The target is a CRP-like cAMP-binding protein from Actinomycetes. Its site for this 73-residue minibinder spans a helix, several strands and the neighboring loops.

Target sequence: MLGATPLFGGLGERELAGLAGRSTARRLRRGQLLFVEGELSEHLYVVASGRVKVLVTSPRGEELLLSVVGPGDALGELSVLDGLPRSATAEAIEDTTLVSVPSVVVAELLASSPGLALSWAQELSASVRRLTGSTSDLVFLDLPRRLAKFLLGADSGGTVELGLSQSELAARLGVARQSLNRALSSLQNRGWVRVDGARVVIHDRPALERFSSS

Starting binder: MDEVEEKVVKIYKEFRDGKLTYEEARKALFDVVDDEDAEILLAFAALFVKNGNAKEPEEVLALLRGRRRRRRR

In silico complex, binder last:
């Protein structure tokens, strides 16, 4: 998912005025779909307020949560770039307002601004590198180790604010909620972390680091 | 700058500097411009602020002027 920075970085006042004049607002209630996997693309969206989850569904109906995006984040950029159908489903998880930018406006900006196009390419490259790491983890790490690695990556001063329901976190890790709960309990029983409501406190970061890389 | 532009710039500066939350800035803008213009201005302002590339008021004025030019009646 592209962050907000590379989308419109470096645009001059004329380009910004044109962009604003050709955009519209879109409003969603909690649970409403912005777009579904397989739909044809006509717009890029920027979240103004609220939160949107991005997911894919297996043929068996299992959901994999790819990300949750909030204010300043963009959605739907891949279809704008390649003209292919939406690669994921986007659903509001609270009341949400988005700015809708027509694909042709985005294409015009990318064509007229090589610096913008380079910024987008750099962000896509970073996204591919993150995906490579996540895929490697799925092959080489069991669930407790993947959870440890996730917590370490989300750590802020020894505390992880999850920002997700347990069902959403389980979907992020590609497992059932019961499996997630067992993995969390395993790390807690070892004394490395403590689950505290919607937070996870890391008590022994070095031990957790050694575990995740073993 | 006219009165609307001055008010928008003031609200943007307060939002940029952390003196207004998103919802506070949104409500303040609804008193100054129509609802759709307020939503679009604030969405782009939030984009600028979140990325650490907080812009001078000139970019916000460009956004407002773009909105006002698209169709005036």
């Amino acid at each position: 998912m592209l962050g907000a920075t590379p989308l419109f970085g470096g645009l001059g006042e004329r380009e910004l005025a044109g962009l604003a004049g050709r955009s519209t607002a879109r409003r969603l209630r909690r649970g409403q779909l912005l777009f579904v996997e397989g739909e044809l693309s006509e717009h890029l969206y920027v979240v103004a307020s609220g939160r949107v989850k991005v997911l894919v569904t297996s043929p068996r109906g299992e959901e994999l949560l790819l990300s949750v995006v909030g204010p300043g984040d963009a959605l739907g950029e891949l279809s704008v770039l390649d003209g292919l159908p939406r690669s994921a489903t986007a659903e509001a998880i609270e009341d949400t307002t988005l700015v809708s930018v027509p694909s042709v406006v985005v294409a015009e900006l990318l064509a007229s601004s090589p610096g913008l196009a380079l910024s987008w390419a750099q962000e896509l490259s970073a996204s591919v590198r993150r995906l490579t790491g996540s895929t490697s983890d799925l092959v080489f790490l069991d669930l407790p180790r993947r959870l440890a690695k996730f917590l370490l990556g989300a750590d802020s001063g020894g505390t992880v604010e999850l920002g997700l329901s347990q069902s959403e976190l389980a979907a992020r890790l590609g497992v059932a909620r019961q499996s997630l709960n067992r993995a969390l309990s395993s790390l807690q029983n070892r004394g490395w972390v403590r689950v505290d409501g919607a937070r996870v406190v890391i008590h022994d970061r070095p031990a957790l680091e050694r575990f995740s890389s073993s | 700058m006219d009165e609307v532009e001055e008010k928008v710039v003031k609200i943007y500066k307060e939002f940029r500097d952390g003196k207004l939350t998103y919802e506070e800035a949104r409500k303040a803008l609804f008193d100054v411009v129509d609802d759709e213009d307020a939503e679009i201005l604030l969405a782009f302002a939030a984009l600028f602020v979140k990325n650490g590339n907080a812009k001078e008021p000139e970019e916000v004025l460009a956004l407002l002027r773009g909105r006002r030019r698209r169709r005036r009646r």

Binding was never measured, and all structures and outcomes here come from computational prediction. Each trial makes replacements in the reference, the best binder so far.

## Trial 1

Problem: Binder E23 has no lasting contact, while R67 hydrogen-bonds to the backbone of target A20 and S23. What does E23→Q/R67→H do?

Solution: Computed binding hardly moves, and the starting design remains the reference. Histidine rests on A20 without either hydrogen bond, so those bonds may be dispensable or offset by new packing elsewhere.

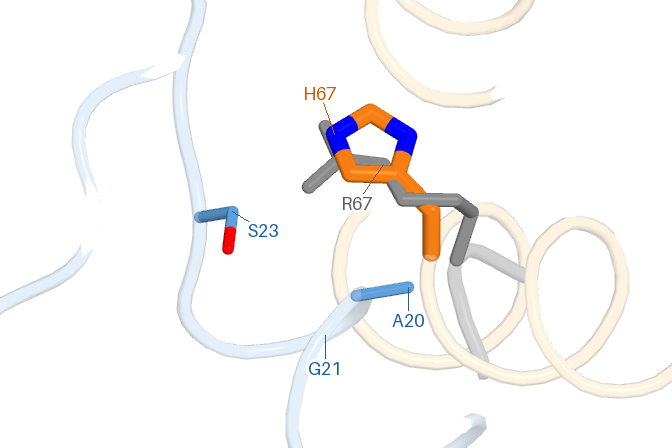
R67→H beside target A20, G21 and S23, with the old side chain gray, the new one orange and target residues blue. Only one of the repeated predictions is pictured each time, with dashes for its possible hydrogen bonds; only those that persist from model to model count as bonds in the text.

## Trial 2

Problem: Binder E39 grazes target A25, R27 and T97, and binder G66 skims target A17 and G21. How does E39→D/G66→L fare?

Solution: The pair is predicted to weaken binding. Leucine settles against A17, while binder E59 and L63 lose target L16. The added bulk may displace the binder's fourth helix.

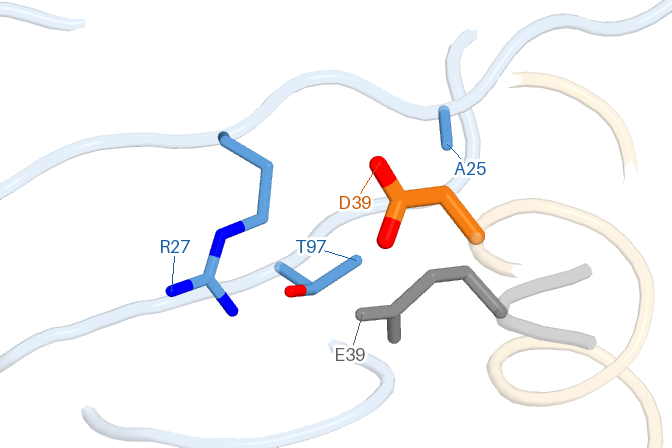
E39→D near target A25, R27 and T97.

## Trial 3

Problem: Binder K50 hydrogen-bonds to target P71's backbone and forms a salt bridge with target D73. Binder E59 lies against target L16. What follows from K50→R/E59→K?

Solution: Predicted affinity stays level. Arginine keeps the backbone bond but loses the salt bridge, while lysine retains L16 and bonds to target G9's backbone. Gains and losses may cancel.

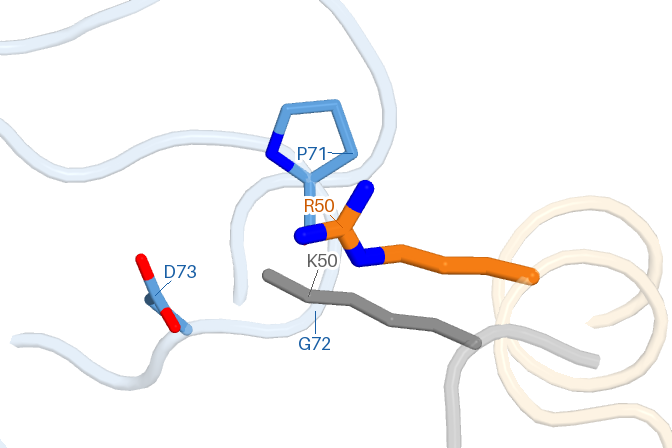
K50→R with target P71, G72 and D73.

## Trial 4

Problem: Binder E59 holds a charge beside nonpolar target L16. Does E59→Q matter?

Solution: Computed binding is essentially unchanged. Neutral glutamine touches L16 too, suggesting that this contact needs no charge.

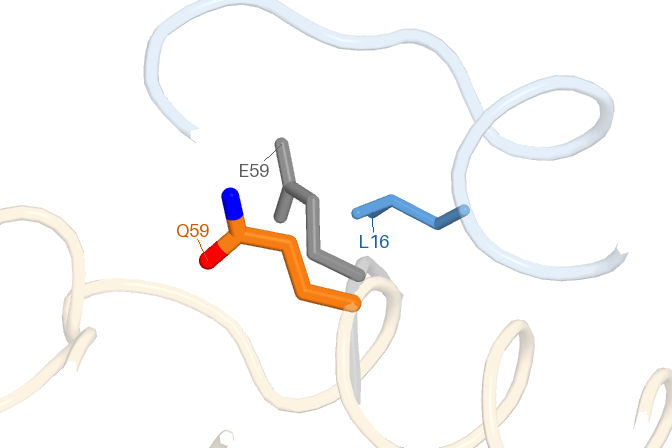
E59→Q beside target L16.

## Trial 5

Problem: Binder E58 brushes target E13, and binder E59 meets target L16. What is the effect of E58→N/E59→D?

Solution: Predicted affinity holds steady. Both shorter side chains keep their contacts, so exact length seems unimportant here.

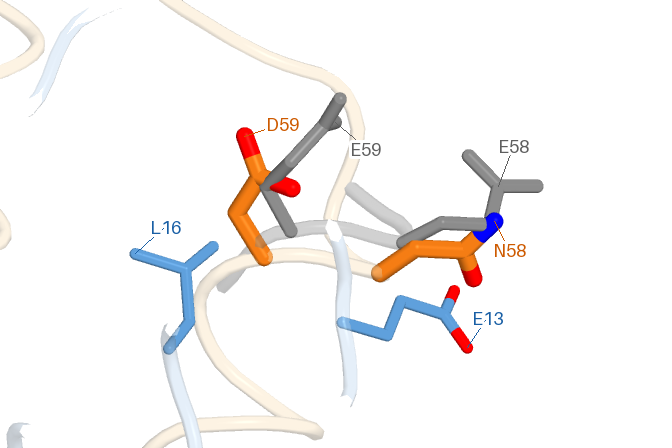
E58→N/E59→D near target E13 and L16.

## Trial 6

Problem: In the binder's third helix, F44 nestles against target F8, L19 and V99, while F48 just reaches target L16. What happens with F44→S/F48→Y?

Solution: The pair is predicted to destabilize the complex severely, leaving no reliable placement for the binder. Stripping a ring from a hydrophobic patch is a plausible cause, though the replacement at 48 may contribute.

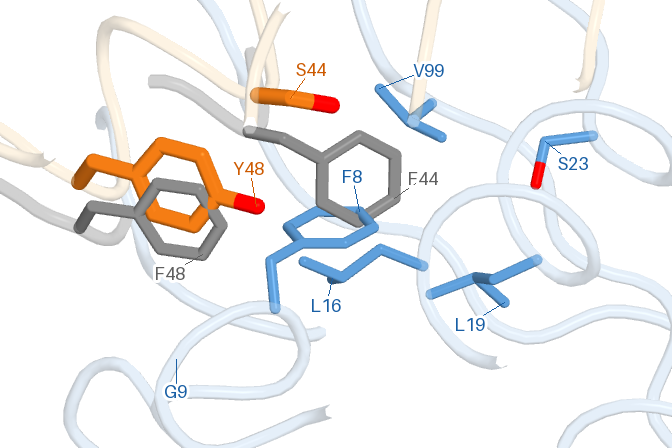
F44→S/F48→Y among target F8, L16, L19 and V99.

## Trial 7

Problem: Binder F44 lies against target F8, L19 and V99, and binder E58 lightly touches target E13. What does F44→Y/E58→S do?

Solution: Predicted affinity rises, and this becomes the reference. Tyrosine preserves the ring's packing and adds a hydrogen bond to target S23. Serine still only brushes E13 but removes a like charge near it. Either change could help.

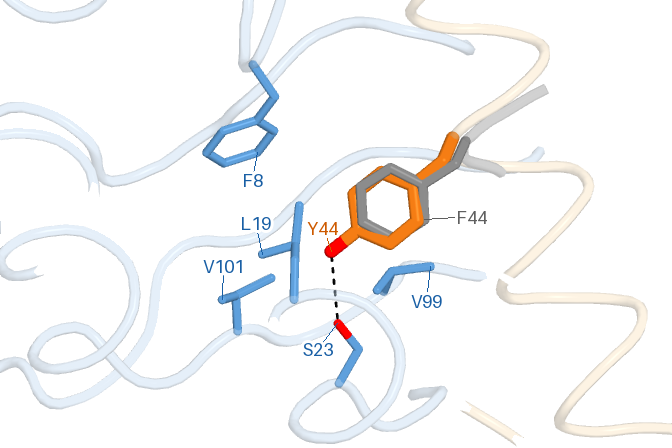
F44→Y among target F8, L19, S23 and V99.

## Trial 8

Problem: Binder K55 sits in a loop with no persistent target contact. How does K55→L fare?

Solution: It is predicted to strengthen binding and is carried forward. Leucine makes only glancing contact with target L16. A nonpolar neighbor may suit L16, but so faint a contact does not fully explain the gain.

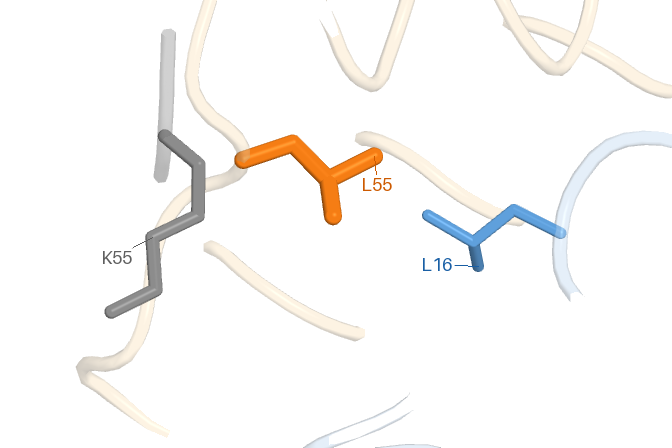
K55→L near target L16.

## Trial 9

Problem: Binder E39 now grazes target T97, and binder R70 rests on target G21. What follows from E39→D/R70→A?

Solution: Computed binding goes up, and both replacements join the reference. Aspartate meets target A48, alanine keeps G21, and binder R26 gains a hydrogen bond to target S49 as binder Y22 leaves that residue. Shorter side chains may allow a closer fit. Since E39→D also appears in the loss of trial 2, its partner or surroundings evidently matter.

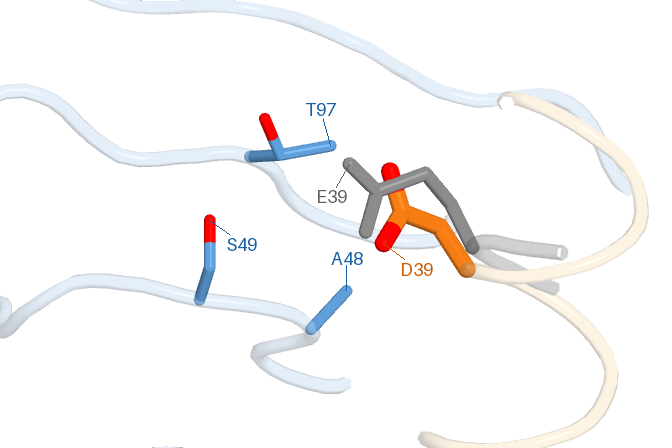
E39→D with target A48, S49 and T97.

## Trial 10

Problem: Binder S58 now hydrogen-bonds to target E13, while binder G66 skims target A17 and G21. What does S58→T/G66→T do?

Solution: Predicted affinity falls sharply. Binder T58 keeps the bond and T66 presses on A17, but A70 loses G21 and R26 loses its bond to target S49. As with leucine earlier, a side chain at 66 may crowd the target helix.

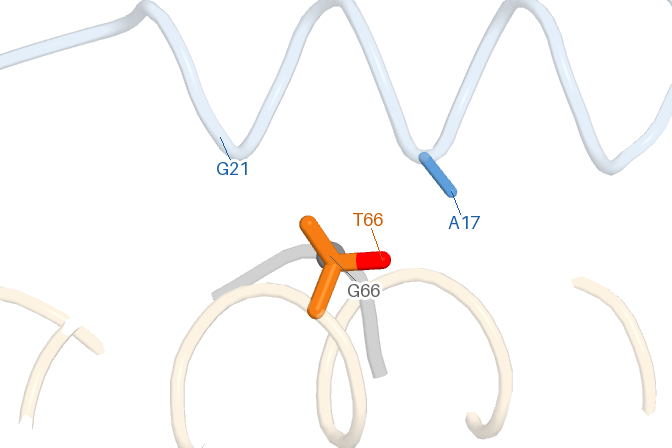
G66→T beside target A17 and G21.

## Trial 11

Problem: Binder L63 lies against target L16 and A20. Does L63→M make a difference?

Solution: Computed binding stays about the same, and leucine is retained. Methionine covers both residues, suggesting that either nonpolar side chain fits.

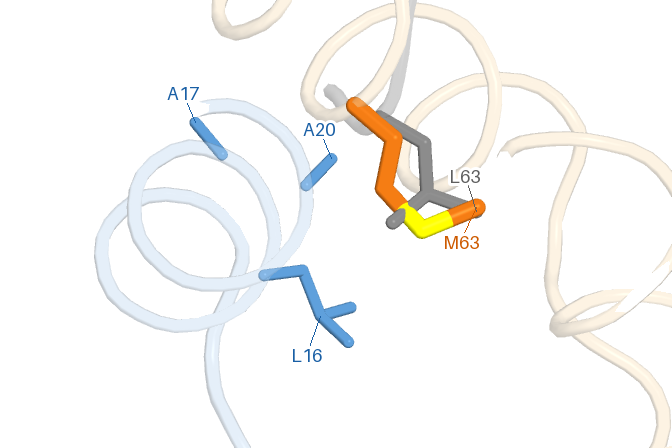
L63→M with target L16, A17 and A20.

## Trial 12

Problem: Binder A43 touches target A48, and binder A62 touches target E13. What happens with A43→W/A62→R?

Solution: The pair is predicted to impair binding greatly, and no dependable bound arrangement emerges. Tryptophan probably lacks room against the target strand, although arginine is also far larger than alanine.

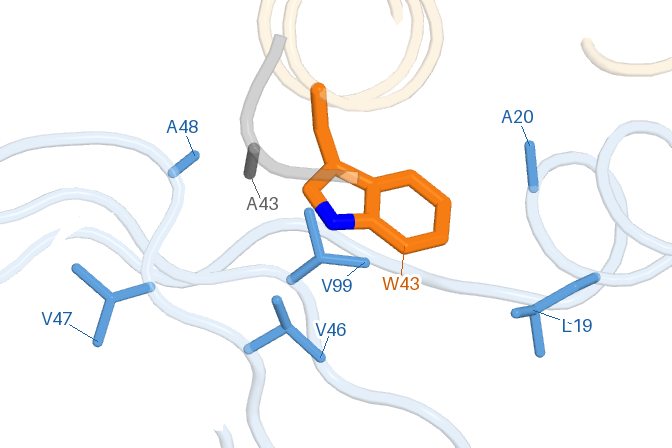
A43→W near target V46, V47, A48 and V99.

## Trial 13

Problem: Binder A46 just reaches target G72. What is the effect of A46→M?

Solution: Predicted affinity barely shifts, so the reference stands. Methionine lies across target P71 and G72. This loop seems to tolerate extra packing without rewarding it.

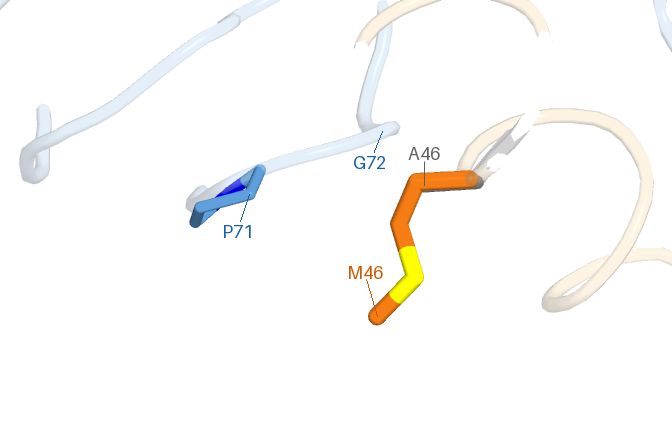
A46→M beside target P71 and G72.

## Trial 14

Problem: Binder E36 touches target A25 and hydrogen-bonds to its backbone, while binder A62 meets target E13. How does E36→Y/A62→N fare?

Solution: Computed binding goes down steeply. Tyrosine contacts target A25 and R27 without the backbone bond, and asparagine bonds to E13. Binder D39 pairs with R27, but binder R26 also approaches that positive residue and loses its bond to target S49. Lost bonds and repulsion may outweigh the new contacts.

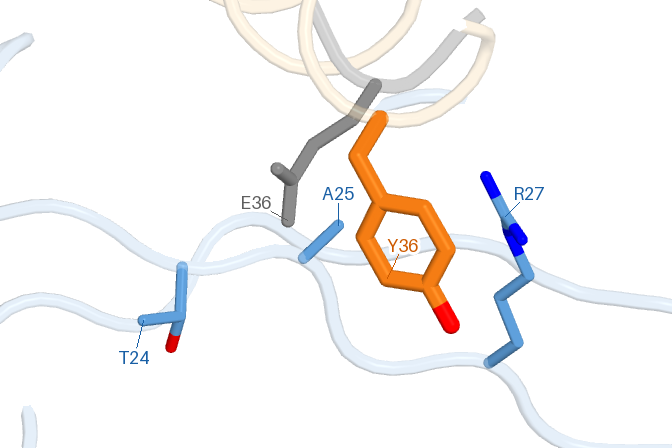
E36→Y with target T24, A25 and R27.

## Trial 15

Problem: Binder Y44 covers target F8, L19 and V99 and bonds to target S23. Binder A62 rests on target E13. What does Y44→F/A62→F do?

Solution: It is predicted to weaken binding. Both phenylalanines make wider packing contacts, but the S23 hydrogen bond disappears, as does binder S58's bond to E13. This fits a useful role for the tyrosine hydroxyl without isolating it.

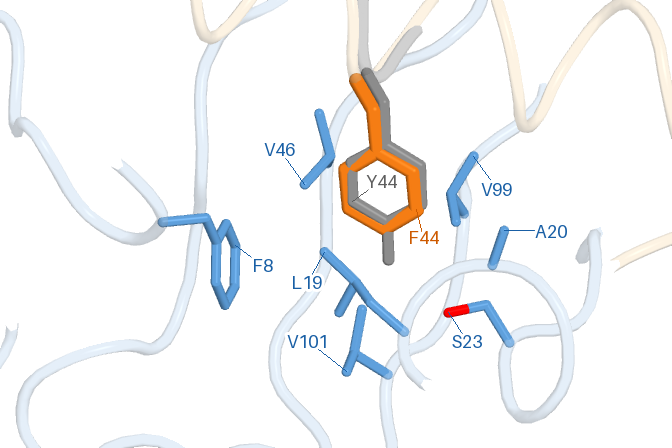
Y44→F among target F8, L19, S23, V99 and V101.

## Trial 16

Problem: Binder D39 sits against target A48, and binder A46 brushes target G72. What follows from D39→E/A46→Q?

Solution: Predicted affinity is much the same, and neither replacement is kept. Glutamate forms a salt bridge with target R27, while glutamine bonds to A48's backbone and touches target P71. Binder Y22 and R26 lose their hydrogen bonds, so the exchange may be roughly even.

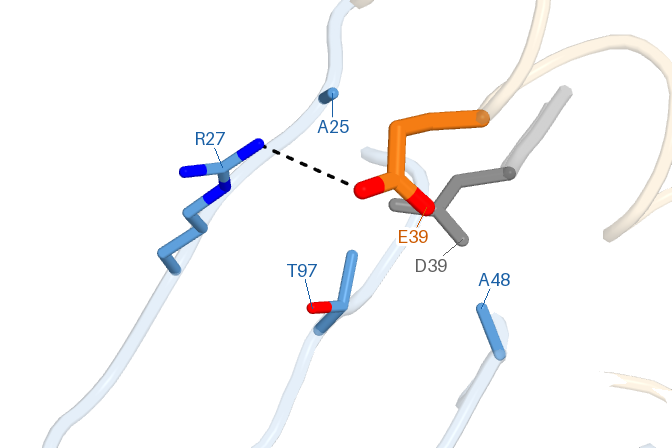
D39→E near target A25, R27, A48 and T97.

## Trial 17

Problem: Binder E36 bonds to the backbone of target A25, and binder A43 lies against target A48. What happens with E36→I/A43→S?

Solution: The pair is predicted to destabilize the complex substantially. Both residues still touch their partners, but isoleucine's side chain cannot hydrogen-bond. That loss echoes trial 14, though placing serine's hydroxyl in a snug nonpolar contact could also be costly.

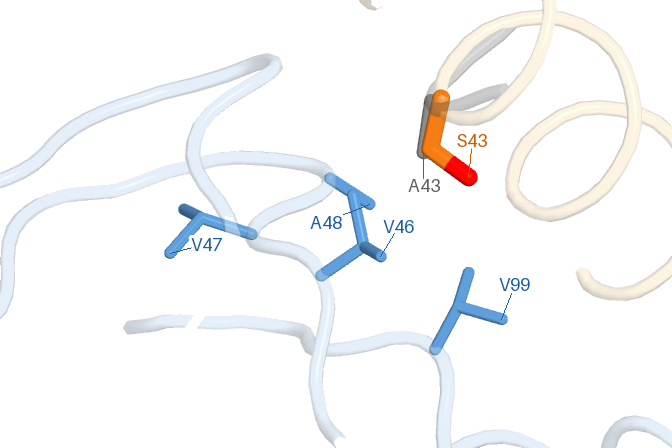
A43→S beside target V46, V47, A48 and V99.

## What this target wants

The best design comes from trial 9 and carries E39→D/F44→Y/K55→L/E58→S/R70→A. Its predicted binding is far better than that of the starting design.

Final binder: MDEVEEKVVKIYKEFRDGKLTYEEARKALFDVVDDEDADILLAYAALFVKNGNALEPSEVLALLRGRRRARRR

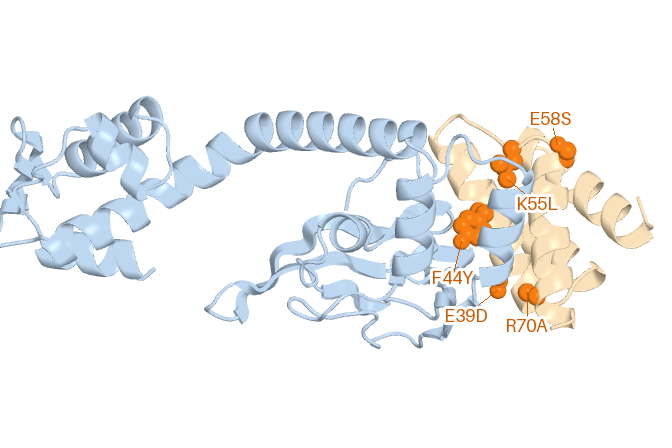
The final complex, with the target pale blue, the binder pale orange and side chains that differ from the start as orange spheres.

The predictions favor a nonpolar center on the binder's third helix, where I40, Y44, L47 and F48 together cover target F8, L16, L19 and V99. Tyrosine appears to suit position 44 because it combines ring packing with a bond to target S23. Leucine at binder position 55 is the only gain traced to a single replacement.

Around that center, the favored design hydrogen-bonds through binder Y22, R26, E36, K50, S58 and R67, although the bonds from R67 appear expendable. Binder position 59 accepts varied polar side chains, and 46 and 63 both accept methionine.

The predictions also favor keeping the binder small where it approaches the target closely, with alanine at 43 and 62 and glycine at 66. They argue against adding bulk there, removing the ring at 44 or giving up the backbone bond made by E36, though each of these cautions rests on paired replacements.